Nanobody variants against the nicking enzyme V.NaeI

The target is V.NaeI (vsr), a type II nicking enzyme from Lentzea aerocolonigenes, and the binder is a 121-residue nanobody (VHH).

Target sequence: MSDKSSRAAARARAHASGTYPAPLNAGRSRNMQANRRSGTKPEAALRSALFKLGYRYRKDFLLRLGDGVKVKPDIVFTARKVAVFIDGCFWHVCPDHGRQPTTNEWYWSPKLRRNVERDRTVNQSLTNAGWRVLRVWEHEELQDAVAAVVDTLHHLEHGFDTSAED

Starting nanobody: DVQLVESGGGLVQAGGSLRLSCAASGFTFSDEYMWWGRQAPGKGREWVSDISYSGGSTEYASSVKGRFTISRDNAKNTLYLQMNNLKPEDTALYYCVKSTYHNSSGEIDVWGQGTQVTVSS

Structure prediction before any mutation:
Amino acid sequence: MSDKSSRAAARARAHASGTYPAPLNAGRSRNMQANRRSGTKPEAALRSALFKLGYRYRKDFLLRLGDGVKVKPDIVFTARKVAVFIDGCFWHVCPDHGRQPTTNEWYWSPKLRRNVERDRTVNQSLTNAGWRVLRVWEHEELQDAVAAVVDTLHHLEHGFDTSAED
Amino acid sequence: DVQLVESGGGLVQAGGSLRLSCAASGFTFSDEYMWWGRQAPGKGREWVSDISYSGGSTEYASSVKGRFTISRDNAKNTLYLQMNNLKPEDTALYYCVKSTYHNSSGEIDVWGQGTQVTVSS
């Protein structure tokens, strides 16, 4: 049985901004929104944890890739070319919690379709441009996400051949 | 300031055609996913069609597929909707919509003010 709470959270954020039509069934958004309201958003928590460990990065930095692809990863290490994404289960249709919407399908289904297509295109374009891509689900534990980022950066420092270029 | 200005609506008889335009300004048009929405009298809003930033990918609601064609001219910062074989059910206020993607927050939409299309029988 999959949990659809990330879809509800995305609709709630859209509603709160006043940019989107209100969802007809707002009750489905409460669990993810309640969790985030009582704690820090996953991307902010990961950024804070990395910053406290001494890592410096750009957030919401627009990358312009070949073939017109543009992306704003949640965390960007520009010098090491590492792009980190924290994927909401609703928006990115995670295996455990992803589902197709049953209410306001006119609004959500096209957006979910575009996001799935965009994820595939973005990963491919970043990799082709020499970026290491790391995606972590919002349902992951914070310490596991931190470890994944640190391991990725550590691997690049040991495997990155800057001395050969010199 | 983002501005989306729709035009080309009007009164048309069933079976007729209209071409809607949306003049965009205040942002880099070729960076953005664009779509058309509509709202019929007494009904909720609905998605009609969308188009990728390059124009290479289009999708349509089943109710308009085969009759409507979305397109864009990135050099002119203009979005189009060619509407053929119009039916009274197509009567609605038609909106141009700009969608800006954020990975963790999803898409944030900016709506134009709309252009009225009225299809008489």

The site on the target combines a helical stretch from Trp106 to Val122, a run of strand and loop from Arg64 to Asp74, and nearby residues including Trp91, His92 and Arg135. Numbering is sequential along each chain and follows no antibody scheme. All structures and binding outcomes here are computed predictions, and none has been measured experimentally. Each variant is built on and compared with the current lead, meaning the best design so far.

1. Predicted binding after G106V, in CDR3, is about the same. Valine adds a branched hydrophobic side chain where glycine allows a flexible backbone, but neither version docks convincingly, so there are no reliable contacts to compare. The starting nanobody remains the current lead.

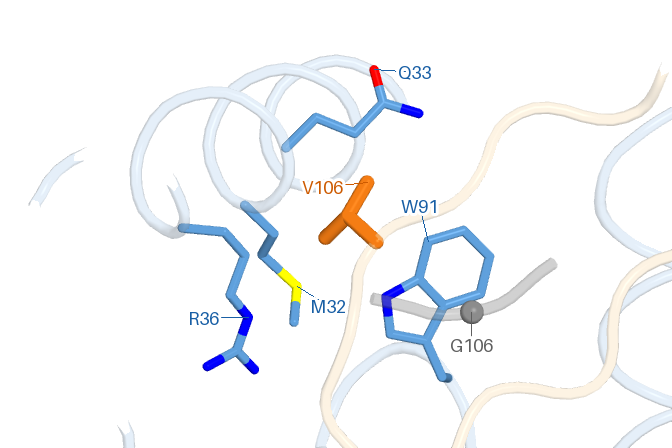
G106V, with the old binder overlaid on the new pose, the old residue in gray, the new one in orange, and target Met32, Gln33, Arg36 and Trp91 in blue. Dashes in these pictures mark polar contacts in a single prediction; the text counts only contacts that most of the models share.

2. For variant N103D, also in CDR3, modelled affinity is far higher than the current lead's. The nanobody now settles into a defined position, yet its Asp103 makes no consistent contact with the target, so direct contacts don't explain the gain. Aspartate is close to asparagine in shape, and its negative charge may suit a site rich in arginine and lysine. N103D is carried forward.

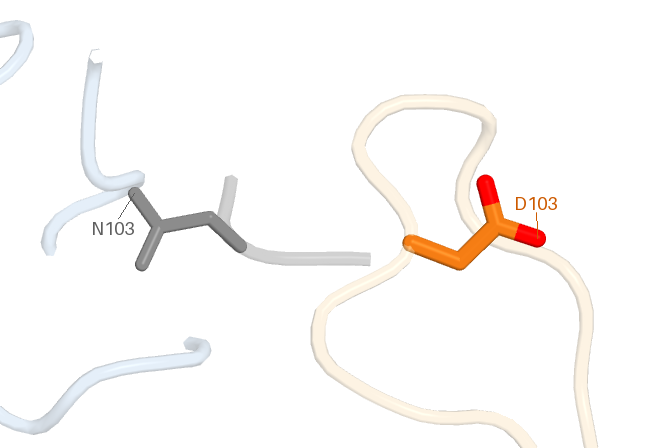
N103D, with the old binder overlaid on the new pose and no target residue near enough to draw.

3. Y101W in the binder's CDR3 is expected to lower affinity sharply. Tyr101 lies against target Asn115 and Arg118 and hydrogen-bonds to Asp119, whereas the tryptophan version cannot be placed reliably. Tryptophan is bulkier and lacks the hydroxyl, so poor fit, the lost hydrogen bond or both could be responsible. Tyr101 stays.

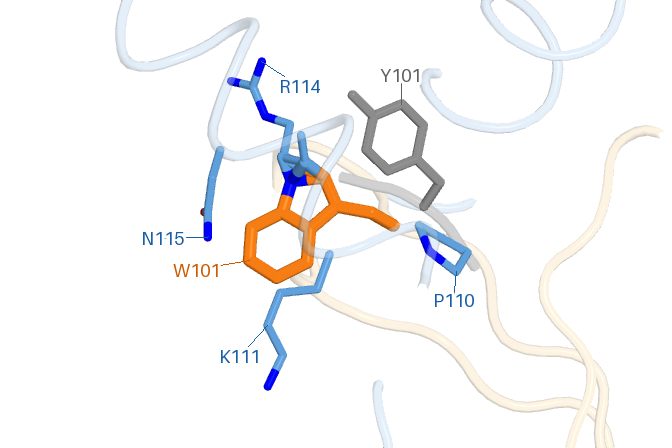
Y101W near target Pro110, Lys111, Arg114 and Asn115, with the old binder superimposed on the new pose.

4. If the binder is given S105Q, it is predicted to bind far worse. Ser105 in CDR3 has no persistent target contact at this stage, yet with glutamine the docking becomes uncertain. No lost contact accounts for this, though the loop may need a small residue here. The change is dropped.

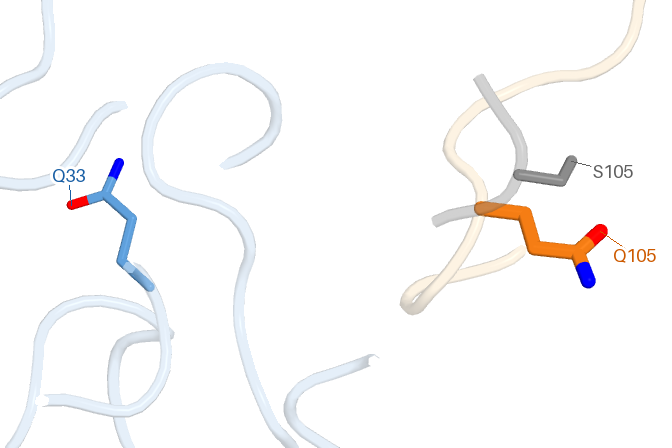
S105Q, shown with target Gln33.

5. The W35Y/S99D variant is predicted to bind slightly more strongly than the current lead. In CDR1, Trp35 touches target Trp106, Tyr107 and Arg114, while the smaller Tyr35 keeps only Arg114. In CDR3, Ser99 hydrogen-bonds to target Arg114, while Asp99 rests against it and forms salt bridges with Lys111, Arg114 and Arg118. The nanobody shifts, bringing its Tyr101 into closer contact with target Asp119 and costing its Asp109 a salt bridge to Arg114. A carboxylate within that basic cluster is a plausible benefit, but neither change is tested alone, so neither can take the credit. Both are carried forward.

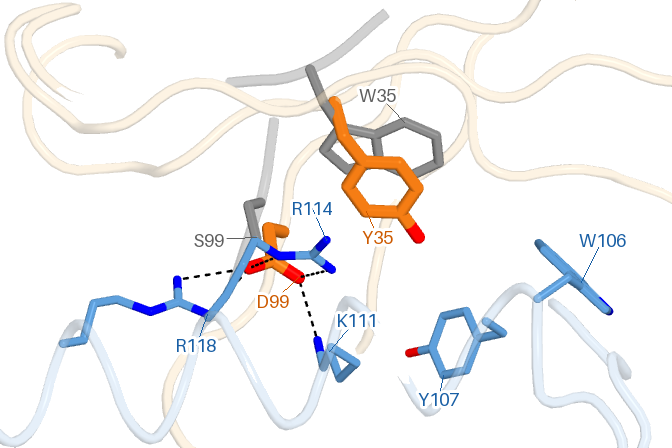
W35Y/S99D, shown with target Trp106, Tyr107, Lys111, Arg114 and Arg118.

6. Computed binding after D31I, in CDR1, is essentially unchanged. Asp31 sits against target Lys70 and forms a salt bridge with it, and isoleucine keeps the packing without the charge pairing. Elsewhere, binder Thr100 gains hydrogen bonds to target Lys111 and Arg118, as does binder Tyr101 to Arg135. Either the salt bridge is worth little or those gains offset its loss. The current lead stands.

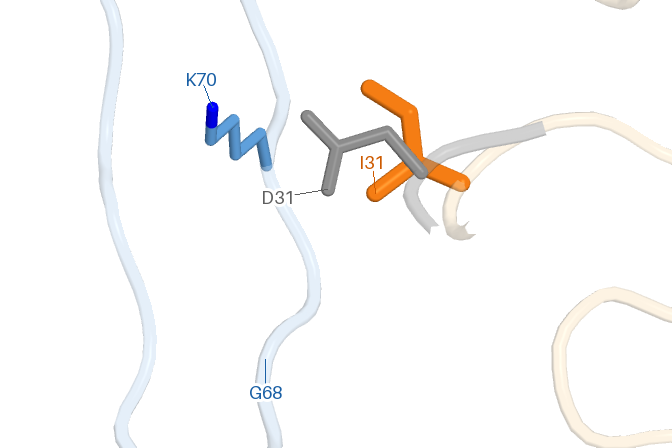
D31I, shown with target Gly68 and Lys70.

7. For variant D50E, in CDR2, predicted affinity is lower than the current lead's. Either acid forms salt bridges with target Arg113 and Arg114 and lies against the latter. With glutamate, however, the nanobody moves: its Tyr53 leaves target Arg118 and its Glu59 leaves Arg113, although its Asp1 picks up target Arg7 and Arg11. The likely reading is that keeping the same charge pairs with a longer side chain displaces neighboring contacts. Asp50 stays.

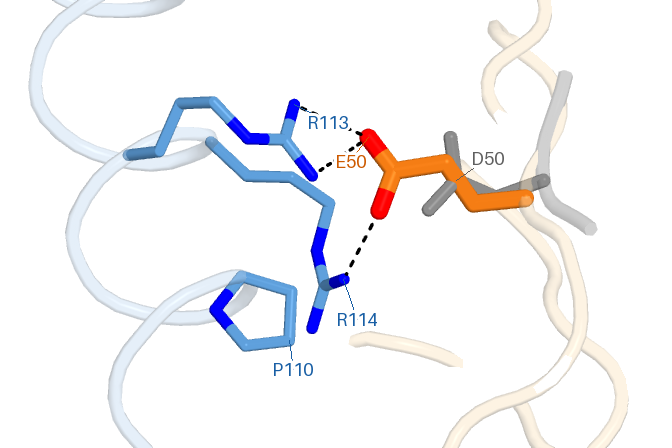
D50E, shown with target Pro110, Arg113 and Arg114.

8. D31Q in the binder is expected to leave affinity about where it is. Glutamine gives up the salt bridge to target Lys70, still leans on that residue, and hydrogen-bonds to the backbone of Gly68. As the pose adjusts, binder Glu32 pairs with Lys70, and binder Trp47 and Tyr53 reach target Trp106 and Thr121 respectively, while binder Tyr101 loses some contact with Asp119. This looks like an even trade, and the change is not kept.

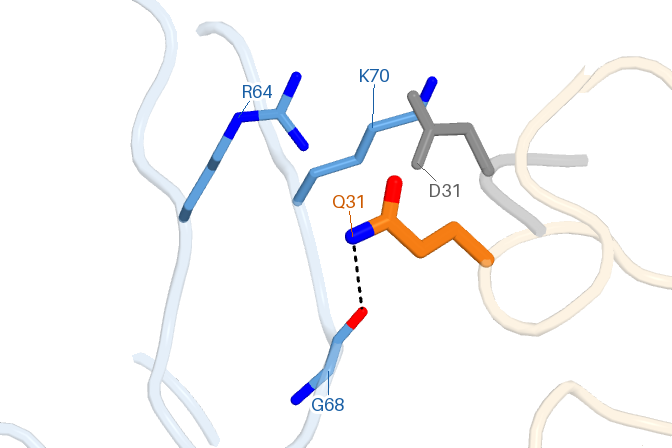
D31Q, shown with target Arg64, Gly68 and Lys70.

9. Given D31E, the binder is predicted to bind the target better. Where Asp31 engages only target Lys70, Glu31 lies along Arg64, Gly68 and Lys70 and makes its salt bridge with Arg64. In the shifted complex, binder Glu32 pairs with Lys70 and binder Thr100 hydrogen-bonds to Lys111 and Arg118, though binder Tyr101 loses its bond to the Asp119 backbone. Reach and charge together seem to matter, since glutamine has similar length, aspartate has the charge and isoleucine has neither, and they all fare alike. D31E joins the current lead.

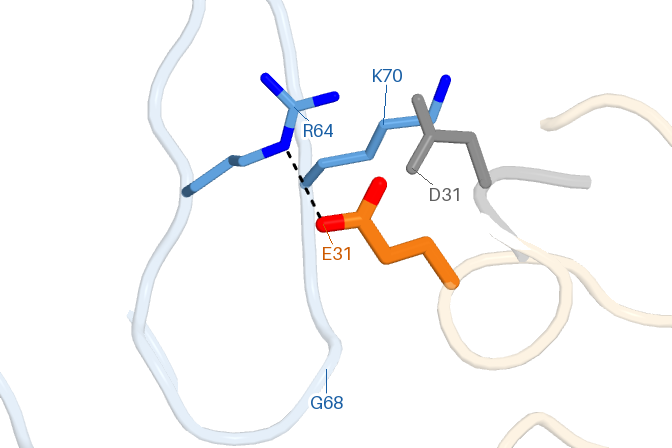
D31E, shown with target Arg64, Gly68 and Lys70.

10. Modelled binding after Y35D, in CDR1, is far weaker. The Tyr35 ring rests on target Arg114, and with aspartate in its place no dependable binding arrangement emerges. An acid beside an arginine sounds attractive, but binder Asp50 and Asp99 already pair with Arg114. Another may crowd negative charge while removing useful aromatic packing. Tyr35 stays.

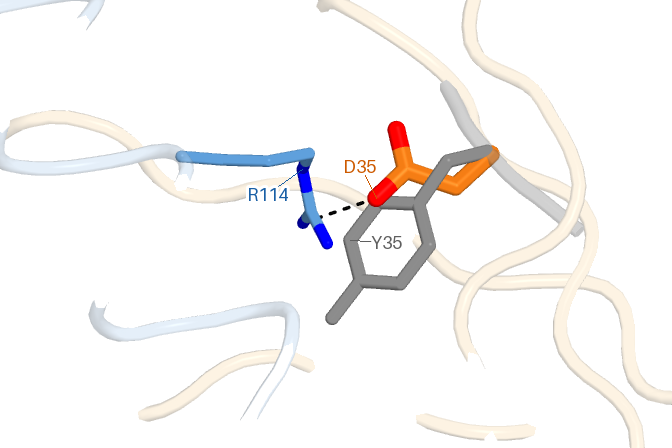
Y35D near target Arg114, with the old binder overlaid on the new pose.

11. For variant S105D, computed affinity is probably lower than the current lead's. Binder Ser105 now just grazes target Lys72, whereas Asp105 sits near the like charges of target Glu43 and Asp74. Binder Tyr101 loses contact with target Val71, His92 and Arg135, despite new packing by binder Val2, Trp47 and Tyr53. Repulsion may contribute, but neutral glutamine also fares badly here, so a preference for a small, uncharged residue fits both results better. Ser105 stays.

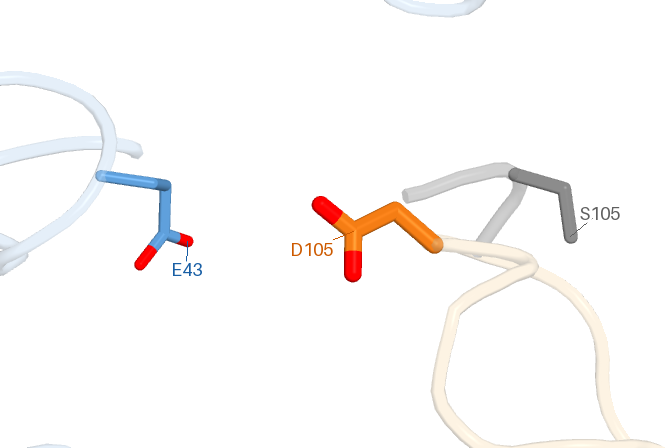
S105D near target Glu43, with the old binder superimposed on the new pose.

12. The E32W variant is expected to bind on par with the current lead. Glu32 in CDR1 forms a salt bridge with target Lys70, which tryptophan only brushes. Binder Glu31 takes over that pairing, perhaps cushioning the loss, but stops packing against Arg64. Binder Tyr53 gains target Gly68, and binder Tyr101 exchanges contact with Val71 and His92 for a hydrogen bond to the Asp119 backbone. The change is not kept.

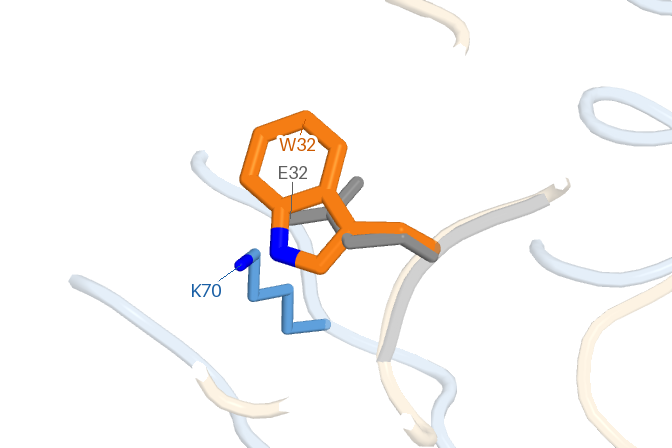
E32W near target Lys70, with the old binder overlaid on the new pose.

13. E32F in the binder is expected to leave affinity roughly intact. The salt bridge from position 32 goes, and phenylalanine finds no lasting partner on the target. Binder Glu31 again pairs with Lys70 at the expense of packing on Arg64, Tyr53 reaches target Gly68, and Tyr101 leaves target Val71 and His92, this time bonding to the Arg118 backbone. A ring alone apparently adds nothing here, and the current lead stands.

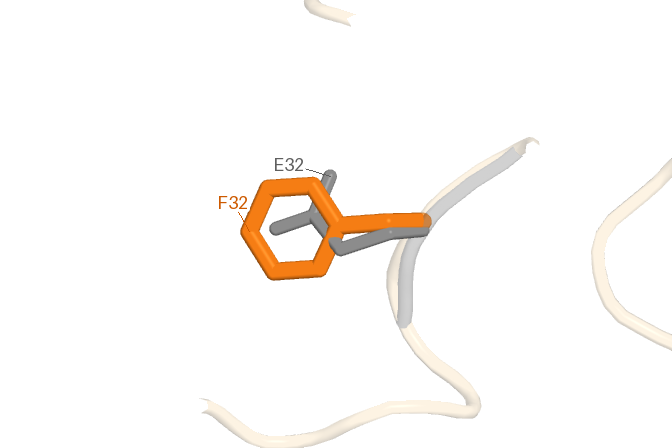
E32F, with the old binder superimposed on the new pose and no target residue within drawing range.

14. If the binder is given E32Y, it is predicted to bind better. Tyrosine replaces the salt bridge to target Lys70 with both a hydrogen bond and packing against that residue. Binder Tyr53 also gains target Gly68, but it does so with tryptophan and phenylalanine too, so that is unlikely to be the distinction. The comparison with phenylalanine points to the hydroxyl, which may hold the ring against the lysine. E32Y is carried forward.

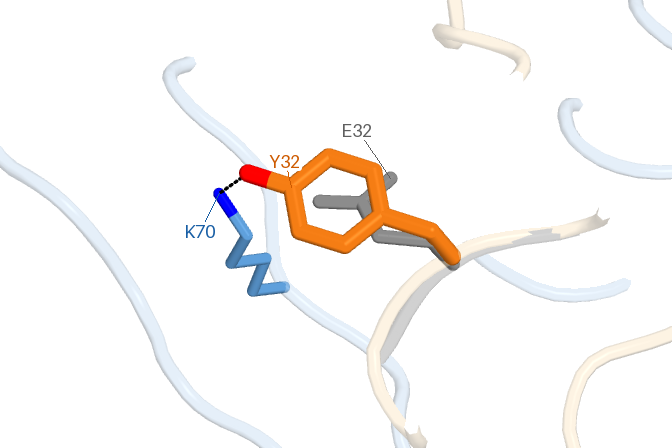
E32Y, shown with target Lys70.

The best design overall is variant 14, which carries D31E/E32Y/W35Y/S99D/N103D. It is predicted to bind far better than the starting nanobody, and its interface is modelled with confidence.

Final nanobody: DVQLVESGGGLVQAGGSLRLSCAASGFTFSEYYMYWGRQAPGKGREWVSDISYSGGSTEYASSVKGRFTISRDNAKNTLYLQMNNLKPEDTALYYCVKDTYHDSSGEIDVWGQGTQVTVSS

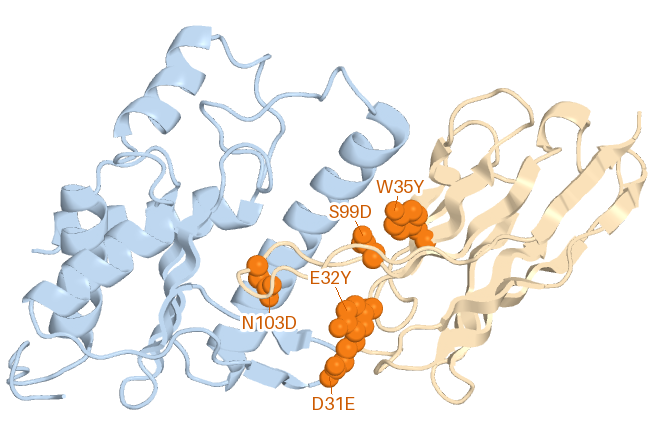
The whole final complex, with the target in pale blue, the binder in pale orange and the side chains that differ from the start as orange spheres.

For this target, the predictions favor well-placed acids facing the basic residues, with aromatic rings packed around them. Along the target's helical stretch, binder Asp50 pairs with Arg113 and Arg114, Asp99 with Lys111, Arg114 and Arg118, and Asp109 with Lys111. Binder Tyr33 and Tyr35 cover target Arg114, while framework Arg45 and Trp111 meet target Trp106. Several of these positions are never varied, so their roles are inferred from the modelled contacts alone.

On the strand and loop side, the predictions favor a long acid at binder position 31 to reach Arg64, and tyrosine at 32 against Lys70, which also pairs with binder Glu107. In CDR3 they favor Tyr101, which spans both parts of the site and hydrogen-bonds to target Asp119 and Arg135. They also favor aspartate at 103 and serine at 105, which in the final complex join binder Ser104 along target Lys72.

The predictions argue against enlarging binder Tyr101 to tryptophan, lengthening Asp50, trading the ring at 35 for an acid, or replacing Ser105 with glutamine or, probably, aspartate. Even on such a basic site, the predicted value of a negative charge depends on its position, its reach and the side chain it replaces.